The target is a rubrerythrin diiron-binding domain-containing protein from Eubacteriales.

Target sequence: METSVPQKLEVYINAELEKAALYRELAKIAPSETARKILLEFANDGQFHLDEFKRIYRSMTGNSYNPEVQPVYLTKPYQDILGKLVLDESGDFRKYEEQYLDTSQNSPLKNAYYRAKTDSNVHALRLLYLLSE

Starting antibody Fv, numbered sequentially along each chain: VH: EVQLVQSGAEVKKPGASVKVSCKASGYTFTSDIIYWVRQAPGQGLEWIGEIDPKLDAANFNEKFKSRATLTVDTSTSTAYLELSSLRSEDTAVYYCARNDTWDYWGQGTLVTVSS VL: DIQMTQSPSSLSASVGDRVTITCKASQNVNKDLAWFQQKPGKAPKGLIRSASTLHSGVPSRFSGSGSGTDFTLTISSLQPEDFATYYCQQYYSVPLTFGQGTKVEIK

Backbone model:
Amino acid sequence: METSVPQKLEVYINAELEKAALYRELAKIAPSETARKILLEFANDGQFHLDEFKRIYRSMTGNSYNPEVQPVYLTKPYQDILGKLVLDESGDFRKYEEQYLDTSQNSPLKNAYYRAKTDSNVHALRLLYLLSE
Amino acid sequence: EVQLVQSGAEVKKPGASVKVSCKASGYTFTSDIIYWVRQAPGQGLEWIGEIDPKLDAANFNEKFKSRATLTVDTSTSTAYLELSSLRSEDTAVYYCARNDTWDYWGQGTLVTVSS
Amino acid sequence: DIQMTQSPSSLSASVGDRVTITCKASQNVNKDLAWFQQKPGKAPKGLIRSASTLHSGVPSRFSGSGSGTDFTLTISSLQPEDFATYYCQQYYSVPLTFGQGTKVEIK
Repeated sequence: METSVPQKLEVYINAELEKAALYRELAKIAPSETARKILLEFANDGQFHLDEFKRIYRSMTGNSYNPEVQPVYLTKPYQDILGKLVLDESGDFRKYEEQYLDTSQNSPLKNAYYRAKTDSNVHALRLLYLLSE
Repeated sequence: EVQLVQSGAEVKKPGASVKVSCKASGYTFTSDIIYWVRQAPGQGLEWIGEIDPKLDAANFNEKFKSRATLTVDTSTSTAYLELSSLRSEDTAVYYCARNDTWDYWGQGTLVTVSS
Repeated sequence: DIQMTQSPSSLSASVGDRVTITCKASQNVNKDLAWFQQKPGKAPKGLIRSASTLHSGVPSRFSGSGSGTDFTLTISSLQPEDFATYYCQQYYSVPLTFGQGTKVEIK
């Protein structure tokens, strides 16, 4: 069973939406102003990625995909969540890199994947920075 | 202050074409889709289509697809609707609007088609 | 095509009244439903997106609810400036389609 490009975009939109919501909640409990600003920047980056994916989804299908954000409850210590996010973001870098390489040069998805993969890598690096504070 | 400023009223004969412009200001033009709708006198609203200025990609109401062309000029932040093979029932006010949330609308362009 | 049916087509109400307008979609549109207001001779103005989210600057007396096929716009206490025609519109699937409108007149 092959996953279509629109089906993949739905998965990525959901993932970016959940991640952005998580970063916004983490920013509320950040231990420093530097941490708060960085986490809010990551939330804004996630919103940008999902908005790009939504526009491409609409141009491909003629339909909207507008999932609702689920409430986020922080049930683990801040440091533990950041540690997990380092791994999740570095994994997302590899996932989006694979999609970038599989996307034709003329597709608007190639630029969207490039931005998402690059940001995921930067996020992982800056999460490590926040953990070292 | 987001603004969408449309070109002036047009009077056309059946069979002609019309091109309506919609100049955007106060935001990044490529960040939102531009929608085109029309409203015939005393009637409700009818969606013509939309164009994504970043993707340069359009979706159309099938009713208009053979006669409508949507384009953008990102250097002037302007969207265009061209409608060909005009008929008297195409007489309407034509609106551009910013994205499917309908937060900003142009002032409208009256196109009158009469013989 | 998804047809949008509003009711009533028109209504008369007094300042201070609670006004309710309904909109029914012929197919599921999830929450991809907008409401907007149009006054005579003016371009429409957006009120609500995503079935229930008010646009910035819209008075809190306006509210929306619903999901799927049945949607409601409510004006909790009608004001003189609310005298207008109201439209629902789905943006779930192209072609985007509008209700036929509900004219609200003040007694």

All structures here are computed rather than measured, so every effect on binding is a prediction.

## Design 1: heavy T101D

Heavy Thr101, in CDR-H3, has no stable contact with the target. Replacing it with aspartate is computed to be unfavorable, and the antibody can no longer be placed reliably. No lost contact explains this, though the new charge may disturb the loop. The starting design remains the parent.

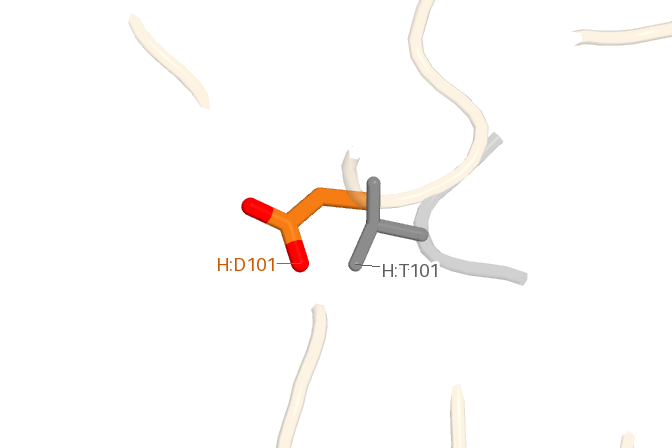
Heavy T101D, with the old side chain in gray and the new one in orange; target residues, blue in these close-ups, are too distant to appear here. Here and below, any dashes link polar atoms that lie close in one sampled model; the text counts only contacts that most of the models share.

## Design 2: heavy D52S

Heavy Asp52, in CDR-H2, forms a salt bridge with Arg55 on a target helix. With serine in its place, predicted affinity decreases and the binding geometry becomes uncertain. A short, neutral hydroxyl side chain cannot balance arginine's positive charge, so losing the salt bridge is the likely cause. Heavy Asp52 stays.

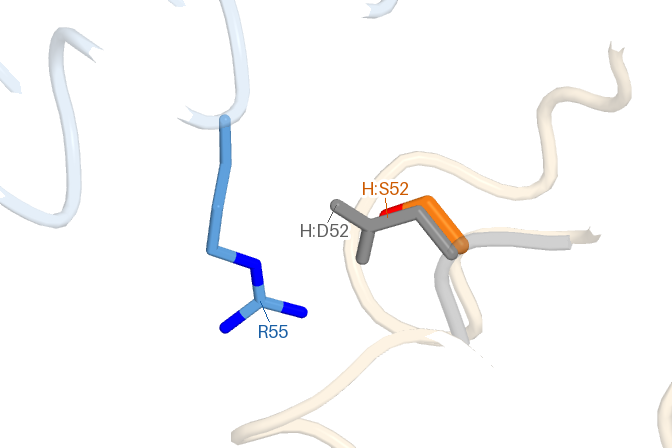
Heavy D52S beside target Arg55, with the variant laid onto the parent's pose.

## Design 3: light Y91D + V94H

Both changes fall in CDR-L3. Light Tyr91 makes backbone hydrogen bonds to target Arg58 and Ser64, while light Val94 rests against target Gly62 and bonds to it backbone to backbone. Together, the changes leave predicted affinity about the same.

Light Asp91 keeps the bond to target Ser64 and exchanges the one to Arg58 for a salt bridge. Light His94 reproduces valine's contacts. The new charge pair may only repay the cost of taking the carboxylate out of water, or the changes may offset each other. Neither is carried forward.

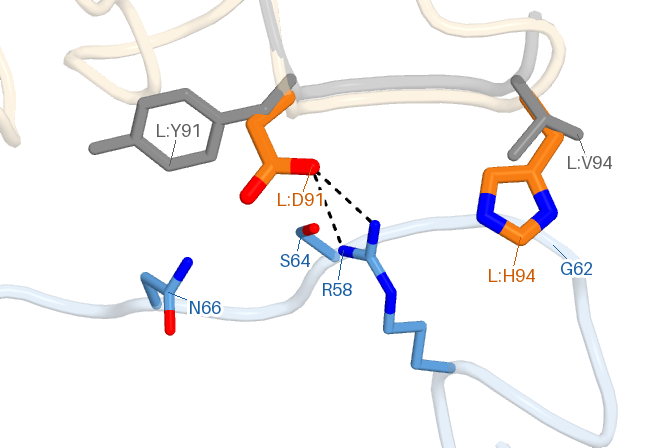
Light Y91D + V94H with target Arg58, Gly62, Ser64 and Asn66.

## Design 4: light S93G

Light Ser93, in CDR-L3, hydrogen-bonds to Asn63 in a target loop. The change to glycine is disfavored by the calculation, which no longer settles on a dependable complex. Glycine removes the hydroxyl and makes the backbone more flexible. Either could matter in a stretch whose neighboring residues pair with the target's backbone. The parent is unchanged.

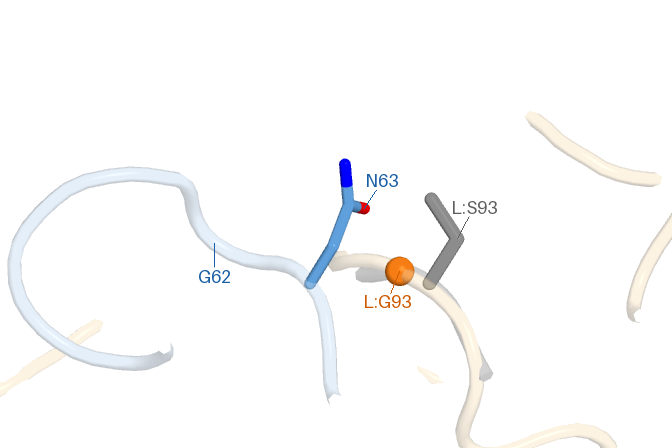
Light S93G near target Gly62 and Asn63.

## Design 5: light L96D

Light Leu96, toward the end of CDR-L3, only grazes target Arg58. Aspartate here is predicted to strengthen binding. It forms a salt bridge with that arginine, which already pairs with heavy Glu50 in the parent. The gain probably comes from replacing a hydrocarbon side chain of little use beside a positive charge with a carboxylate that complements it. This design becomes the parent.

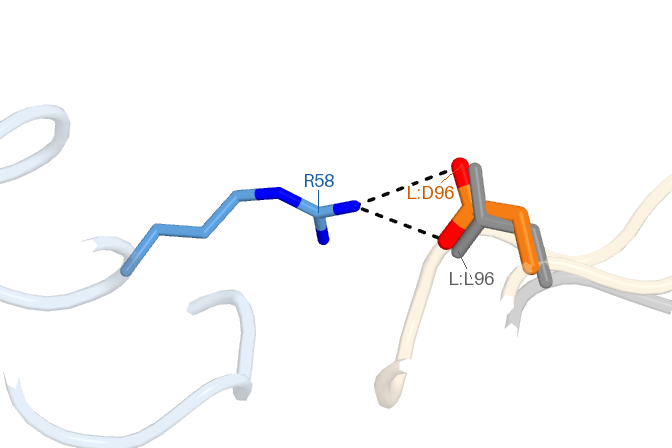
Light L96D beside target Arg58.

## Design 6: light K31H + V94K

Light Lys31, in CDR-L1, lies against target Glu68 and forms a salt bridge with it. Light Val94 sits against target Gly62, sharing a backbone hydrogen bond. Changing both is expected to hurt substantially, and the modeled placement becomes unreliable.

Histidine is shorter than lysine and mostly neutral, so it probably gives up the salt bridge. Lysine at light 94 may also bring a positive charge too near target Arg58. Neither change is tested alone, so their shares of the loss are unknown. Both are dropped.

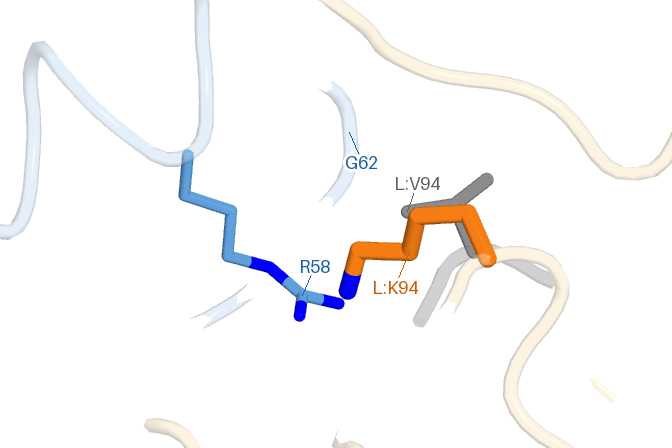
Light V94K near target Arg58 and Gly62, with the variant laid onto the parent's pose.

## Design 7: light D32E

Light Asp32, in CDR-L1, fits against target Asn66 and hydrogen-bonds to it. Lengthening it to glutamate is predicted to weaken binding. Light Glu32 makes the same contacts, so they do not explain the decline. The extra methylene may force a strained fit, or add flexibility that must be given up on binding. Aspartate is retained.

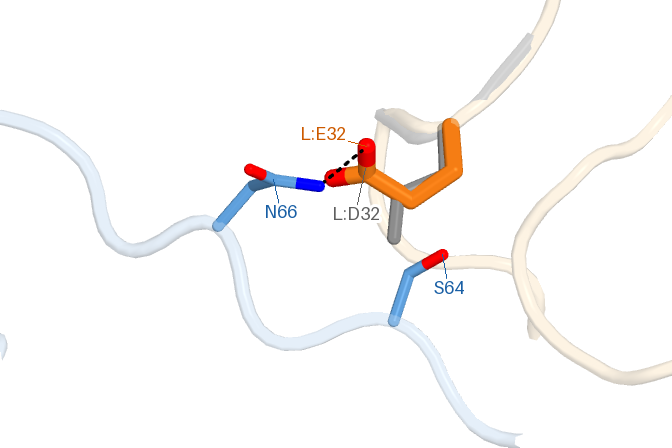
Light D32E with target Ser64 and Asn66.

## Design 8: heavy I34M

Heavy Ile34, in CDR-H1, has no persistent contact with the target. The calculation is essentially indifferent to methionine here. The new residue also stays clear of the target, consistent with a tolerated hydrophobic swap outside the interface. The change is not kept.

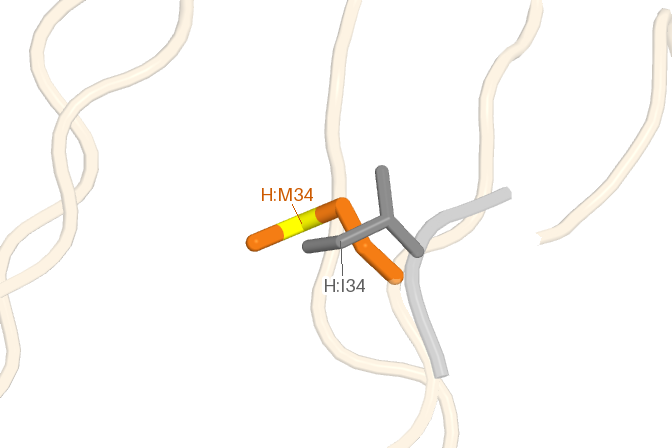
Heavy I34M, with no target residue close enough to draw.

## Design 9: light Y91Q

Light Tyr91 still makes its backbone hydrogen bonds to target Arg58 and Ser64. With glutamine at this position, predicted affinity increases. Both bonds persist and nothing new appears, so the contacts leave the gain unexplained.

A slimmer polar side chain may fit these charged surroundings better than an aromatic ring. Aspartate is also small and polar and brings no gain in design 3, but that design has a second change and a different parent. Light Y91Q joins light L96D in the new parent.

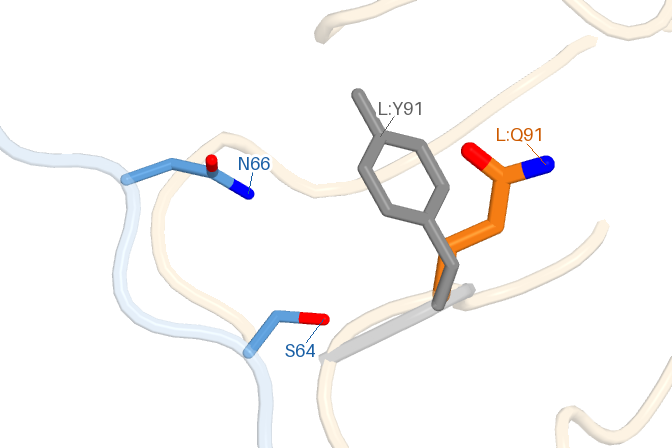
Light Y91Q with target Ser64 and Asn66.

## Design 10: heavy D32H

Heavy Asp32, in CDR-H1, makes only marginal contact with target Arg55. Histidine in its place is computed to be roughly neutral and is just as peripheral. Unlike heavy Asp52, this aspartate forms no salt bridge with the arginine, which probably explains why its charge is dispensable. The parent stays as it is.

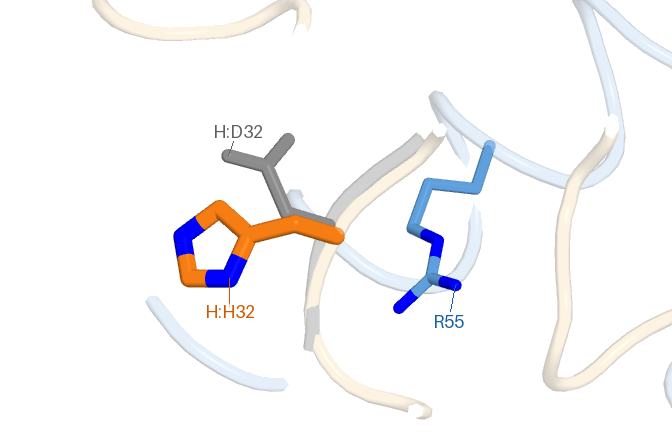
Heavy D32H near target Arg55.

## Design 11: heavy I33P

Heavy Ile33, the next residue in CDR-H1, just brushes target Arg55. Proline is expected neither to help nor to hurt appreciably. The faint contact remains, and the loop appears to tolerate proline's restricted backbone. The change is not adopted from this design.

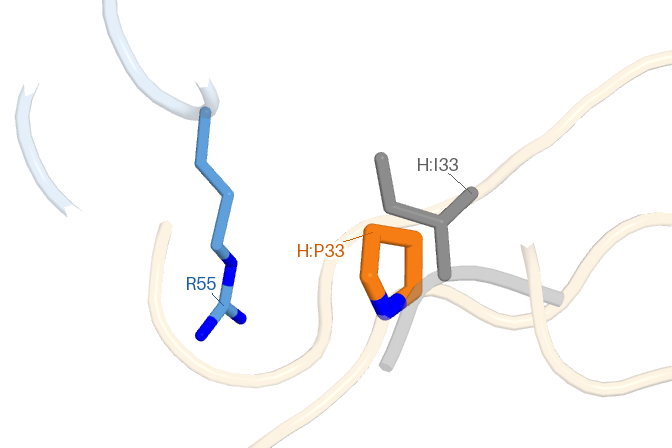
Heavy I33P near target Arg55.

## Design 12: heavy S31V

Heavy Ser31, in CDR-H1, makes a backbone hydrogen bond to target Arg55. Predicted affinity holds about steady when it becomes valine. The bond survives, probably because it uses main-chain atoms that valine supplies equally well. The parent keeps serine.

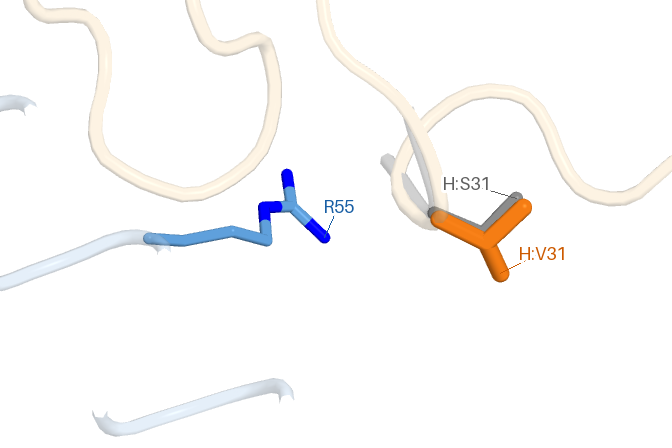
Heavy S31V beside target Arg55.

## Design 13: heavy D52E + L55M

In CDR-H2, heavy Asp52 forms its salt bridge with target Arg55, and heavy Leu55 nestles against target Arg55, Ile56 and Pro108. The double change is strongly disfavored by the calculation.

Heavy Glu52 keeps the negative charge but hardly reaches the arginine. Heavy Met55 still meets target Ile56 and Pro108 but loses Arg55, and the backbone hydrogen bond from heavy Thr30 to that arginine also disappears. The longer side chains seem to disrupt the close fit around it, although the loss cannot be assigned to either one. Neither is kept.

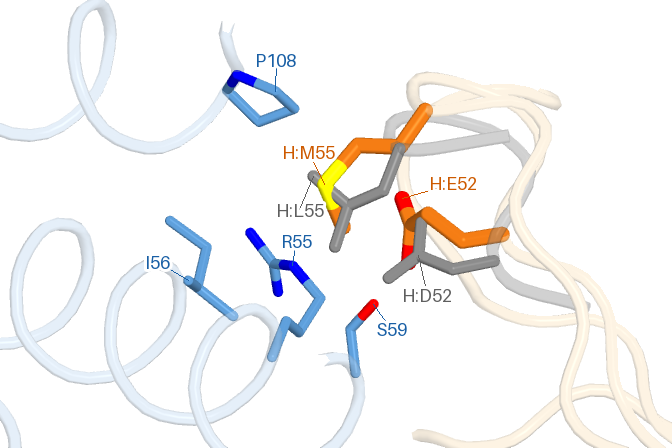
Heavy D52E + L55M with target Arg55, Ile56, Ser59 and Pro108.

## Design 14: heavy I33P + W102D

Heavy Ile33 is in slight contact with target Arg55, and heavy Trp102, in CDR-H3, has no lasting contact with the target. The combination is computed to be favorable.

Heavy Pro33 remains at the fringe of the arginine, and heavy Asp102 gains no stable partner, so direct contacts do not account for the improvement. Because proline alone is neutral on this same parent, the gain points to W102D, by itself or together with the proline. Removing the bulky ring may let CDR-H3 settle differently, or the negative charge may suit the target's arginines from a distance. Both changes are carried forward.

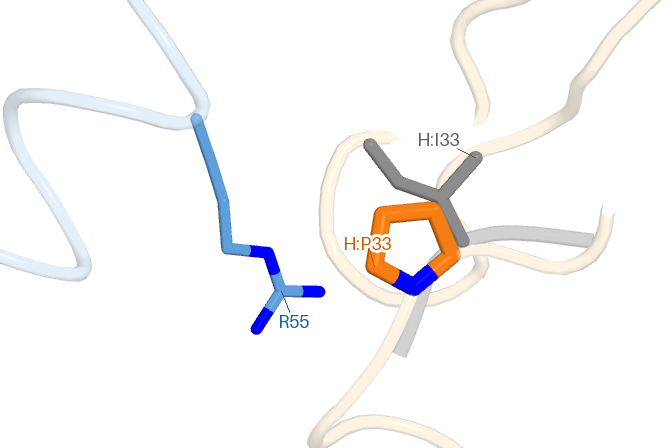
Heavy I33P near target Arg55.

## The final design

Design 14 is the best overall, combining heavy I33P + W102D with light Y91Q + L96D. Its predicted affinity is far higher than the starting design's, and its interface is modeled with confidence. The light Asp96 salt bridge persists, while light Gln91 now bonds to target Ser64 but no longer to Arg58.

Final sequence: VH: EVQLVQSGAEVKKPGASVKVSCKASGYTFTSDPIYWVRQAPGQGLEWIGEIDPKLDAANFNEKFKSRATLTVDTSTSTAYLELSSLRSEDTAVYYCARNDTDDYWGQGTLVTVSS VL: DIQMTQSPSSLSASVGDRVTITCKASQNVNKDLAWFQQKPGKAPKGLIRSASTLHSGVPSRFSGSGSGTDFTLTISSLQPEDFATYYCQQQYSVPDTFGQGTKVEIK

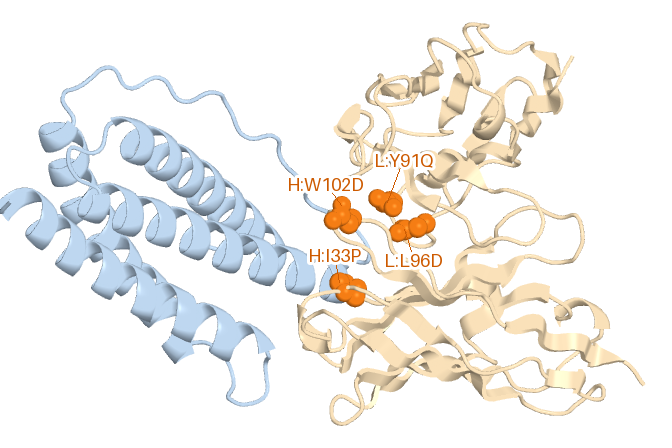
The whole final complex, with the target in pale blue, the antibody in pale orange and the side chains that differ from the start as orange spheres.

## What this target wants

The predictions favor well-placed carboxylates against the target's helical arginines. Target Arg55 is held by heavy Asp52, the backbones of heavy Thr30 and Ser31, and the hydrophobic heavy Leu55, which also covers target Ile56 and Pro108. Target Arg58 pairs with heavy Glu50 and light Asp96. The target's acidic residues are met by lysines, Glu52 by heavy Lys54 and Glu68 by light Lys31.

Along the target loop, the modeled interface relies on hydrogen bonds. The backbones of light residues 91, 92 and 94 engage target Ser64 and Gly62, light Ser93 bonds to target Asn63, and light Asp32 bonds to target Asn66. Glutamine is preferred to tyrosine at light 91. Heavy positions 31 to 34 each tolerate the substitution tried, and aspartate is favored at heavy 102 alongside heavy Pro33.

The calculations argue against serine at heavy 52, glycine at light 93, glutamate at light 32 and aspartate at heavy 101, as well as the pairs heavy D52E + L55M and light K31H + V94K. Negative charge alone is not enough: where an aspartate already meets its partner, the predictions favor preserving its length as well as its charge.